# Nanobody variants against the N-acetyltransferase YhdJ

Target, N-acetyltransferase YhdJ from Bacillota: MKIKELITEKEWRSAYKVMHQLRTHLDETSYLDLVKEAVEIDRYHLVALYEGSKIVAVVGFKAMTTLYYGRFVWVCDLVTAEESRSKGYGEQLLTFVHQWAEDHHFSSVALSSGLQRQDAHRFYEDKMAYSKVSYVFKKAL

Starting nanobody, with residues numbered sequentially along the chain: QVQLVESGGGLVQAEGSLRLSCLVSGDVSSSAVLGWYRQAPGKQREFVARIWNYVPPSYADSVRGRFTISKDNSKKTLYLQMGSLQPEDTAVYYCRLYSGRSYWGQGTQVTVSS

Here is the predicted structure of the unmutated complex.
């Protein structure tokens, strides 16, 4: 098993099938355009977990600065391939993000999870030592 | 319960070598991250080296090329081979295990005299 940051368009394309399981609204062209923009402008990093040559999970995260949190890392996307779920791959990728954040001197890591995703909430709190600290309020325009 | 016990510290002259050991006991995930940190008097604890099965070993710039981290899974032991030691390497060296949270040893003193 190997963890690698994906930094070329070919590498980003190889992660599409796994990412699409969560981001079903994006076709491959739109996905690639958004990844390129996020990497170039928005301090986004896309990282994959490999079993041999096969991507089995991906994490997308970005460095952020807000007055409330200071310099921190936001986990944008965390997806395990459907056939590979319940093998601890989410833990492995989040561990990578936590170490990356420490190495780059960020003070914390944050994310949001849908209100209905109770298994994910237990995973973040019980396994990965996250705390619930606020609600996310969304307004469609 | 996870326990970490460092050993191998001591007094050594500049340009000398030491090997630190950390015995790991308890229920430990095979995916745990193992590492060495150090703290000199009056300074904050700093990263030295890290080993983890999914990526190549990582080193602080100040020790790259002089120190080597390794592990022996059969002995449940983490090692730090330190070469070309300098007085600025003087510190208490700590073993760390990370698996959702950090576990720390009590440390071993390394003193490098000129």
């Amino acid at each position: 098993m190997k963890i690698k940051e994906l930094i070329t368009e070919k590498e980003w394309r190889s992660a599409y099938k796994v990412m699409h399981q969560l981001r079903t609204h994006l076709d491959e062209t739109s996905y690639l355009d958004l990844v390129k923009e996020a990497v170039e402008i928005d301090r986004y990093h896309l990282v994959a977990l490999y079993e041999g040559s096969k991507i089995v999970a991906v994490v997308g995260f970005k460095a952020m600065t807000t007055l409330y949190y200071g310099r921190f890392v936001w986990v944008c996307d965390l997806v395990t391939a459907e056939e590979s779920r319940s093998k601890g791959y989410g833990e492995q990728l989040l561990t990578f993000v936590h170490q990356w954040a420490e190495d780059h001197h960020f003070s914390s890591v944050a994310l949001s999870s849908g209100l209905q995703r109770q298994d994910a909430h237990r995973f973040y709190e019980d396994k990965m030592a996250y705390s619930k600290v606020s609600y996310v309020f969304k307004k469609a325009l | 319960q996870v326990q970490l016990v460092e050993s191998g510290g001591g007094l050594v002259q500049a340009e000398g070598s030491l090997r630190l050991s950390c015995l790991v006991s308890g229920d430990v995930s095979s995916s745990a991250v193992l590492g060495w940190y150090r703290q000199a008097p009056g300074k904050q604890r700093e990263f030295v080296a890290r080993i983890w099965n999914y990526v190549p070993p990582s080193y602080a710039d100040s020790v790259r090329g002089r120190f080597t981290i390794s592990k022996d899974n059969s002995k449940k032991t983490l090692y730090l081979q330190m070469g070309s030691l300098q007085p600025e390497d003087t510190a208490v060296y700590y073993c760390r295990l990370y698996s959702g949270r950090s576990y720390w040893g009590q440390g071993t003193q390394v003193t490098v005299s000129s």

Every structure and every binding outcome described here was computed, not measured.

## Trp52 to Val and Tyr54 to Asn

Both mutations fell in CDR2 of the starting nanobody, the first template. Trp52 lay against the target's Ile3, Gln92, Thr95 and Phe96. Tyr54 packed on Met1, Ile3, Leu49 and Gln92, hydrogen-bonded to Gln92, and paired backbone to backbone with Ile3.

The variant was far inferior to the template by the score, so the template stayed as it was. The model did not settle on a trustworthy placement, which leaves no new contacts to read. A likely reason is that two broad aromatic side chains gave way to much smaller ones, although the pair cannot show which loss mattered more.

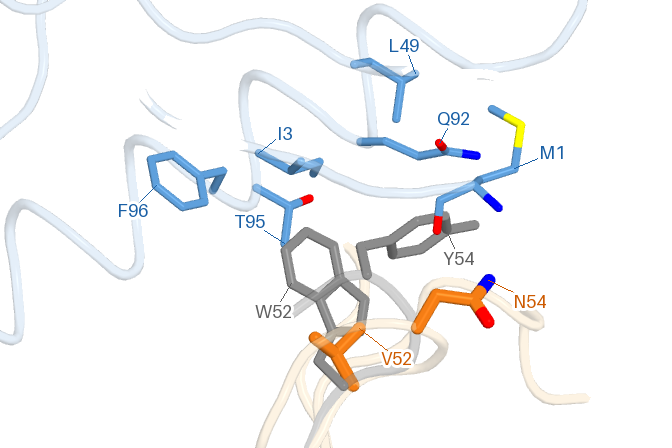
Trp52 to Val and Tyr54 to Asn, laid onto the earlier pose near the target's Ile3, Gln92 and Phe96, with old side chains in gray, new ones in orange and target residues in blue. These views use one predicted model apiece and draw its polar contacts as dashes; some don't hold up in repeat predictions, and the text doesn't count them.

## Ser31 to Ala and Ser58 to Lys

Ser31, in CDR1, only grazed the target's Gln92. Ser58, at the far end of CDR2, had no lasting contact with the target.

Predicted binding was improved, and this variant became the new template. Ala31 now packed on Glu91, while Lys58 reached Asp103, a helix residue already engaged by the binder's Arg50. Placing a positive charge beside an acidic residue probably helped, but the two mutations arrived together and their shares cannot be separated here.

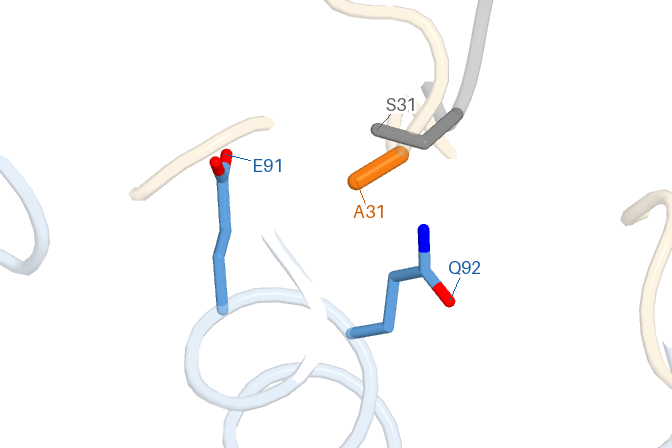
Ser31 to Ala beside Glu91 and Gln92 of the target.

## Arg50 to Gln and Lys58 to Val

This variant changed two positively charged CDR2 residues near the same acidic spot. Arg50 packed on and hydrogen-bonded to the target's Gln99 and formed a salt bridge with Asp103. Lys58 packed on Asp103.

It was a much poorer predicted binder, and the template was kept. No dependable pose emerged, so the fate of the individual contacts is unknown. Both replacements are uncharged, and the likeliest explanation is that Asp103 was left without a positive partner.

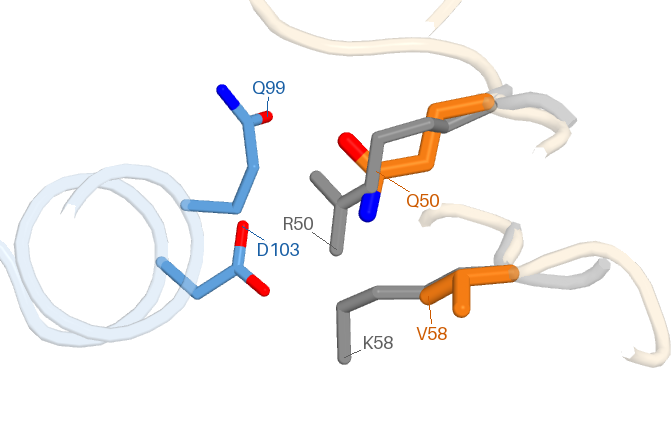
Arg50 to Gln and Lys58 to Val, laid onto the earlier pose near the target's Gln99 and Asp103.

## Val55 to Ile and Lys58 to Ile

Val55, in CDR2, packed on the target's Phe96, and Lys58 again lay against Asp103. The first mutation adds a little greasy bulk; the second replaces a charge with a hydrocarbon side chain.

By the score, the variant was far inferior, and it was not carried forward. Ile55 lost its packing on Phe96 and made only slight contact with Ile3, while Ile58 found no steady partner. An oily side chain has little to offer Asp103, which may account for part of the drop. How much came from position 55 remains open.

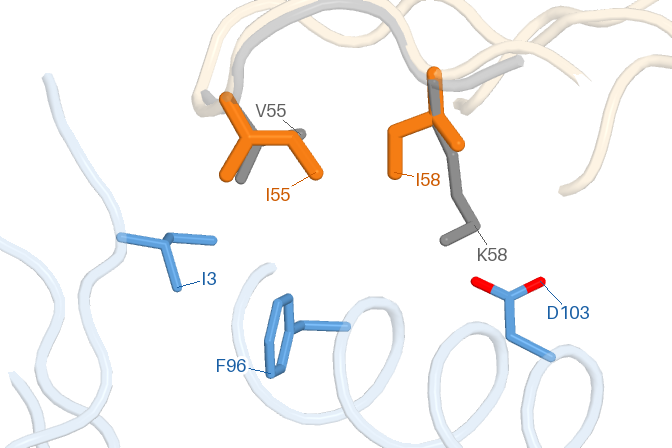
Val55 to Ile and Lys58 to Ile near Ile3, Phe96 and Asp103 of the target.

## Tyr54 to Lys and Tyr98 to Ile

Here one tyrosine was changed in CDR2 and another in CDR3. Tyr54 packed on the target's Met1, Ile3 and Gln92, with a side-chain hydrogen bond to Gln92 and the backbone pairing to Ile3. Tyr98 packed on Thr95 and His98 and hydrogen-bonded to His98.

The pair is expected to hurt binding badly, and the template did not change. The modelled placement was too uncertain to interpret. Both mutations removed an aromatic ring from the interface, a plausible cause, though this variant alone cannot assign the loss to either.

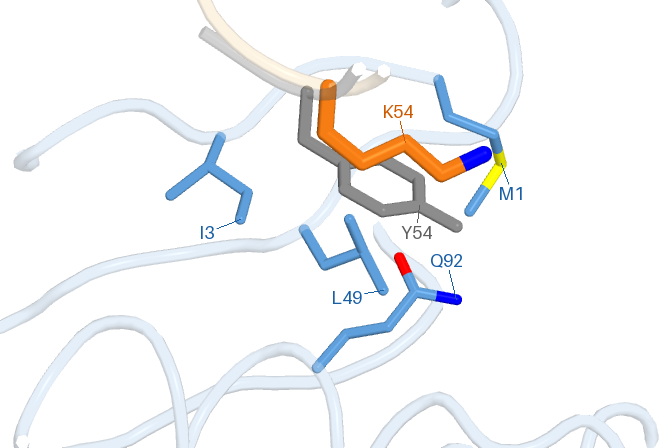
Tyr54 to Lys near Met1, Ile3, Leu49 and Gln92 of the target.

## Lys58 to Ser

This single mutation returned position 58 to its starting residue while keeping Ala31. In the template, Lys58 packed on the target's Asp103.

Predicted binding was reduced, plainly but not drastically, and Lys58 was retained. Ser58 made no steady contact with the target. Elsewhere, the binder's Tyr54 gained packing on Lys2, which did not make up the difference. Because only one residue changed, the result supports a real contribution from Lys58, probably through its reach and its charge opposite Asp103.

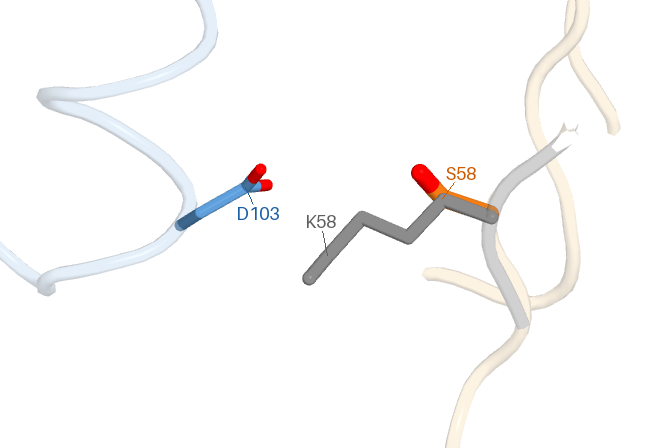
Lys58 to Ser facing the target's Asp103.

## Tyr54 to Phe

Phenylalanine keeps the aromatic ring of tyrosine and drops only the hydroxyl group. Tyr54 was packing on the target's Met1, Ile3 and Gln92, hydrogen-bonding to Gln92, and pairing through its backbone with Ile3.

Predicted binding was essentially unchanged, and the template kept its tyrosine. Phe54 preserved the packing and the backbone pairing and lost only the hydrogen bond to Gln92. That bond therefore seems to add little in the model, and the ring appears to be the more important part of the side chain.

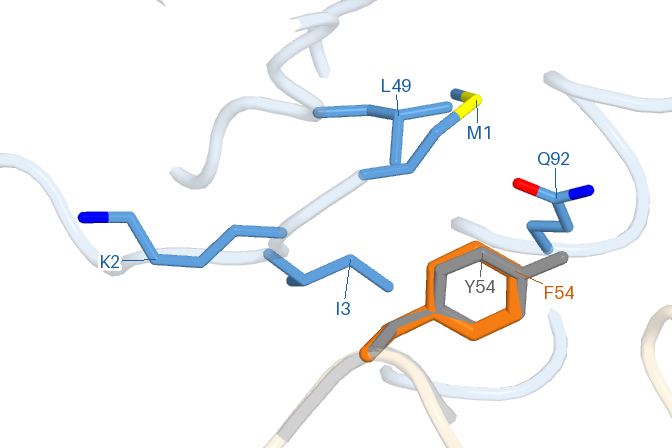
Tyr54 to Phe among Met1, Lys2, Ile3, Leu49 and Gln92 of the target.

## Arg96 to Pro

Arg96 sits in CDR3, where it formed a salt bridge with Glu102 on a helix of the target. Proline carries no charge and also restricts the backbone.

The variant was a far poorer predicted binder, and Arg96 stayed in the template. No reliable pose was obtained. Loss of the charge pair with Glu102 is a reasonable explanation, but a stiffened CDR3 could have contributed as well, and this mutation does not tell the two apart.

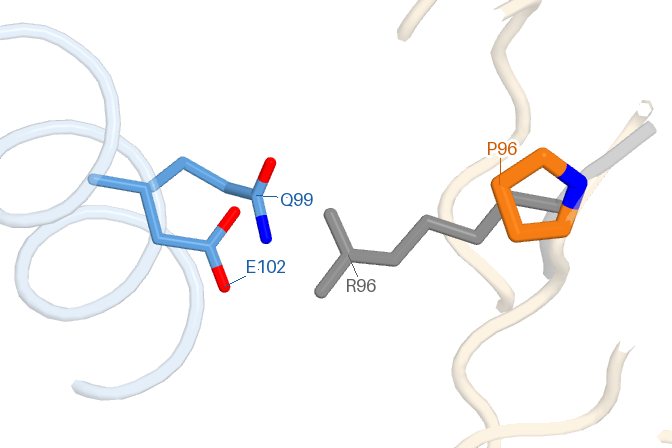
Arg96 to Pro, laid onto the earlier pose near Gln99 and Glu102 of the target.

## Arg50 to Lys

This mutation kept the positive charge at position 50 on a slimmer side chain. Arg50 had packed on the target's Gln99, hydrogen-bonded to it, and formed a salt bridge with Asp103.

The variant was superior by the score and became the new template. Lys50 retained both the hydrogen bond and the salt bridge. Around it, Lys58 now formed its own salt bridge with Asp103, Tyr54 packed on Lys2, and Val55 packed on Ile3, while Trp52 lost its packing on Ile3, Gln92 and Thr95. The smaller lysine may have let the neighboring residues settle more favorably, since its own contacts were no richer than before.

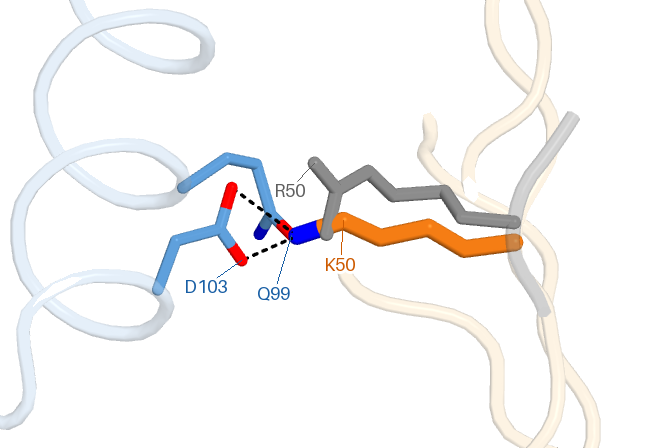
Arg50 to Lys near the target's Gln99 and Asp103.

## Lys50 to Arg and Tyr98 to His

One mutation restored the earlier arginine at position 50, in place of a lysine bound to the target's Gln99 and Asp103. The other replaced Tyr98, which packed on Thr95 and His98 and hydrogen-bonded to His98.

Together they are expected to hurt binding severely, and neither was adopted. Arg50 regained its packing on Gln99 and kept the salt bridge with Asp103. His98 hydrogen-bonded to Gln99 but lost all of tyrosine's former contacts. Trp52 recovered some packing, whereas Val33 and Tyr54 each gave some up. Arginine had already served at position 50 in a working template, so the smaller ring at position 98 is a likely contributor to so large a drop.

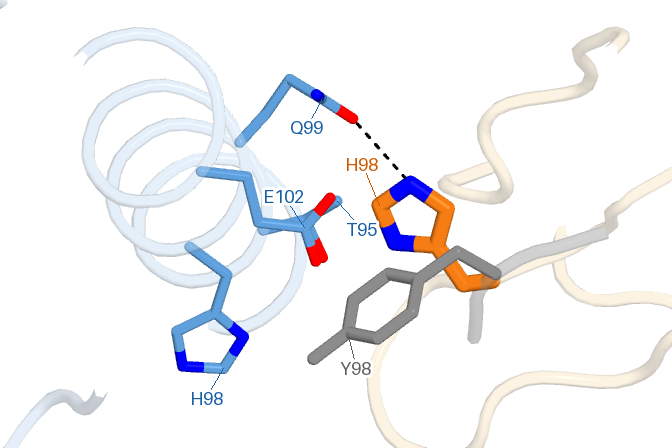
Tyr98 to His near Thr95, His98, Gln99 and Glu102 of the target.

## Ser29 to Asn and Gly100 to Val

Ser29, in CDR1, hydrogen-bonded to the target's Glu91. Gly100, in CDR3, brushed against Lys127, Met128 and Ala129.

Predicted binding was much reduced, and the template remained in place. Yet Asn29 kept the hydrogen bond to Glu91, and Val100 gained packing on Ala129. The contacts do not explain the result, nor do they show which mutation was responsible.

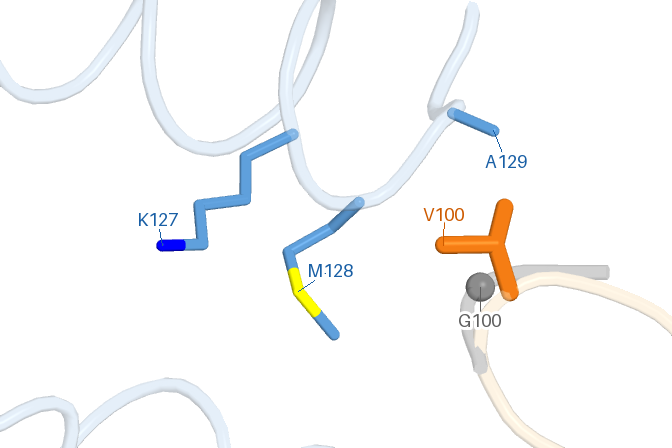
Gly100 to Val near Lys127, Met128 and Ala129 of the target.

## Tyr98 to Ile

This mutation tested position 98 by itself. Tyr98 packed on the target's Thr95 and His98 and hydrogen-bonded to His98; isoleucine is greasy but has neither a ring nor a polar group.

The variant was far inferior by the score, so Tyr98 was kept. Ile98 only skimmed Thr95 and Gln99, and Val55 lost its packing on Ile3. With nothing else altered, the loss can be traced to this position. Isoleucine probably fails because it replaces neither the broad aromatic contact nor the hydrogen bond.

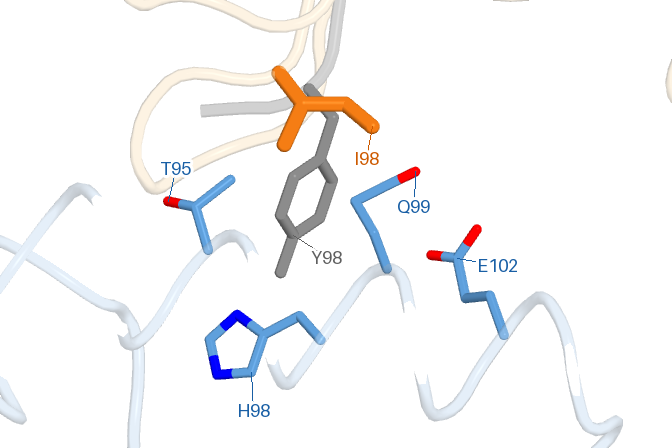
Tyr98 to Ile near Thr95, His98, Gln99 and Glu102 of the target.

## Tyr54 to Pro and Tyr98 to Ser

Both interface tyrosines were changed again. Tyr54 was packing on the target's Met1, Lys2, Ile3, Leu49 and Gln92 and pairing through its backbone with Ile3. Tyr98 held Thr95 and His98.

The result was a much poorer predicted binder, and the template was unaltered. Pro54 still packed on Met1, Lys2 and Ile3, but the backbone pairing was gone, as was the packing on Leu49 and Gln92. Ser98 barely reached Gln99, and Val55 lost its contacts with Ile3 and Phe96. Serine is probably too small to fill tyrosine's place, although the proline may also have done harm.

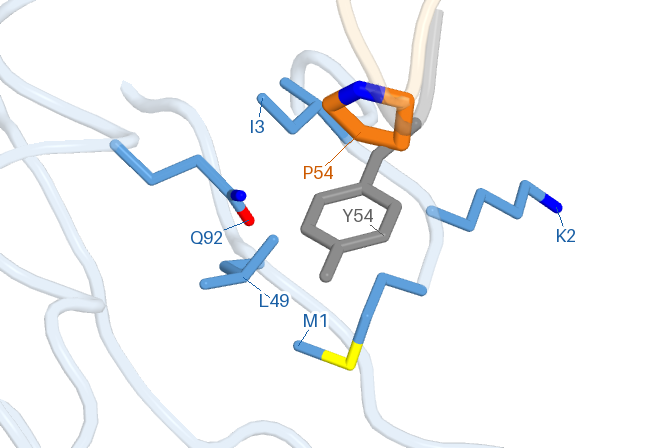
Tyr54 to Pro among Met1, Lys2, Ile3, Leu49 and Gln92 of the target.

## Tyr98 to Gln and Gly100 to Ile

Tyr98 again started from its packing on the target's Thr95 and His98 and its hydrogen bond to His98. Gly100 made only faint contact with Lys127, Met128 and Ala129.

Predicted binding fell far below that of the template, which was retained. Gln98 hydrogen-bonded to Glu102, Ile100 packed on Ala129, and the binder's Asn53 gained packing and a hydrogen bond at Gln92. These additions did not rescue the variant. Loss of the aromatic contact at position 98 is a probable factor, with the effect of Ile100 unresolved.

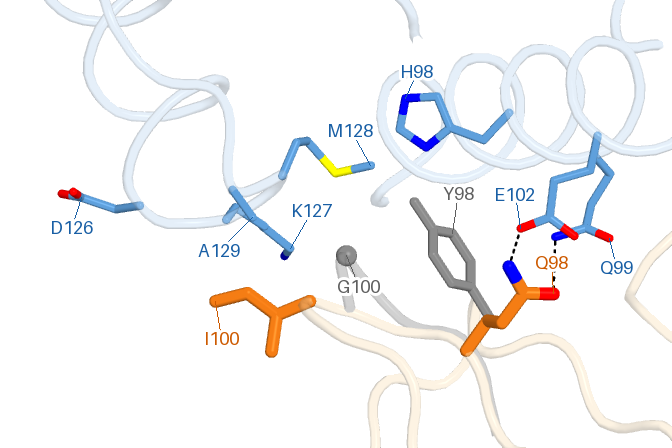
Tyr98 to Gln and Gly100 to Ile near His98, Glu102 and Ala129 of the target.

## Trp52 to Met and Ser99 to Gln

Since lysine had entered at position 50, Trp52 had only light contact with the target's Gln92 and Phe96. Ser99, in CDR3, just touched Glu91.

The variant was a better predicted binder and became the template. Met52 packed on Thr95 and Phe96, while Gln99 of the binder had no steady target contact. Lys58 lost its salt bridge with Asp103 but still packed on it. A flexible, greasy methionine plausibly suits this patch better than the poorly engaged tryptophan, though the contribution of Gln99 was not isolated.

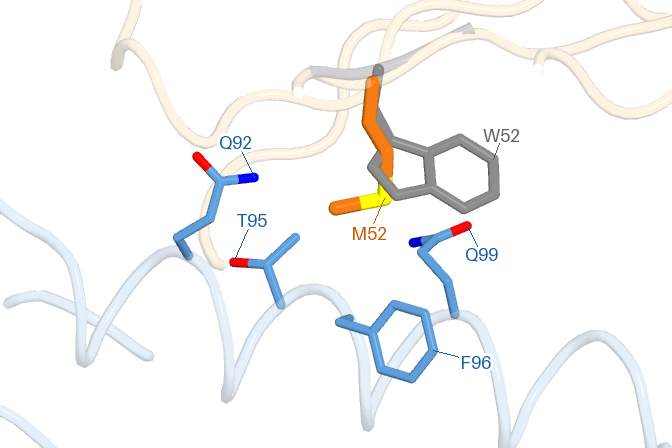
Trp52 to Met near Gln92, Thr95, Phe96 and Gln99 of the target.

## Lys58 to Tyr and Tyr98 to Gln

Lys58 packed on the target's Asp103, and Tyr98 made its usual contacts with Thr95 and His98. This variant took the charge from one position and the aromatic ring from the other.

It is expected to hurt binding greatly, and the template was left alone. Tyr58 found no steady contact. Gln98 formed hydrogen bonds to Gln99 and Glu102 but lost the packing on Thr95 and His98. New polar contacts apparently did not compensate for what was removed, although the two effects cannot be divided.

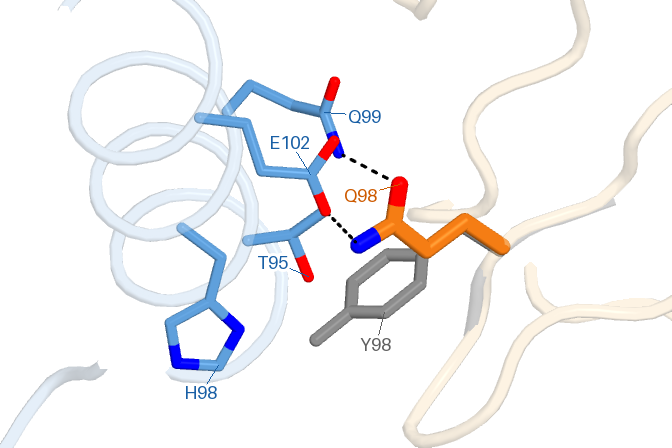
Tyr98 to Gln near Thr95, His98, Gln99 and Glu102 of the target.

## Ala31 to Lys and Val33 to Tyr

These mutations enlarged two small CDR1 residues. Ala31 packed on the target's Glu91 and Gln92, and Val33 packed on Gln99.

The variant was far inferior by the score, and the template stood. Lys31 nevertheless packed on Gly88 as well as Glu91 and Gln92, Tyr33 added a hydrogen bond to Gln99, and Asn53 gained contacts with Gln92. The contact picture looks richer, so it does not explain the loss. Crowding is possible but not demonstrated.

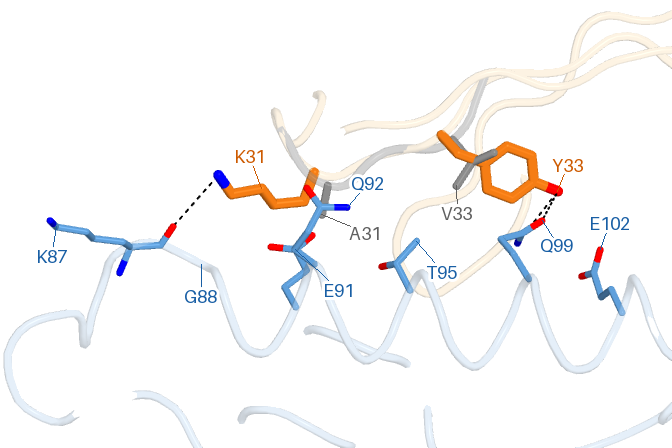
Ala31 to Lys and Val33 to Tyr near Gly88, Glu91, Gln92 and Gln99 of the target.

## The final design

The best design was the variant carrying Met52 and Gln99, together with the earlier Ala31, Lys50 and Lys58. Its predicted binding was far better than that of the starting nanobody, and its modelled interface was confident. Whether it binds in reality is unknown.

Final nanobody: QVQLVESGGGLVQAEGSLRLSCLVSGDVSSAAVLGWYRQAPGKQREFVAKIMNYVPPKYADSVRGRFTISKDNSKKTLYLQMGSLQPEDTAVYYCRLYQGRSYWGQGTQVTVSS

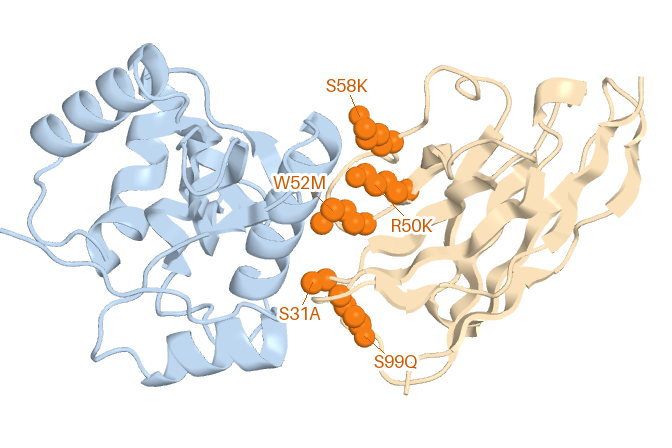
The whole final complex, with the target in pale blue, the binder in pale orange and the side chains that differ from the start as orange spheres.

## What this target wants from a binder

The predictions favor positive charge facing the target's acidic helix residues. At position 50, lysine was preferred to arginine in a direct comparison, with Asp103 and Gln99 as its partners. Lysine at position 58 also earned its place, since serine alone was worse there; valine, isoleucine and tyrosine appeared only in failing pairs. Arg96 opposite Glu102 should be kept, with the caution that only proline was tried instead.

Two aromatic positions carry much of the rest. Position 54 needs a ring over Met1, Ile3 and Gln92, and tyrosine and phenylalanine served equally well. Position 98 favors tyrosine against Thr95 and His98. Isoleucine failed there on its own, and histidine, serine and glutamine all occurred in variants that fared badly, even when they formed new hydrogen bonds.

Near Thr95 and Phe96, methionine at position 52 is favored, subject to the doubt that it arrived with Gln99. Val55 is best left alone, as its one replacement came in a failing pair. The predictions also advise caution about enlarging Ala31, Val33 or Gly100: the variants that did so lost heavily despite added contacts, so a longer list of contacts should not be mistaken for a better binder.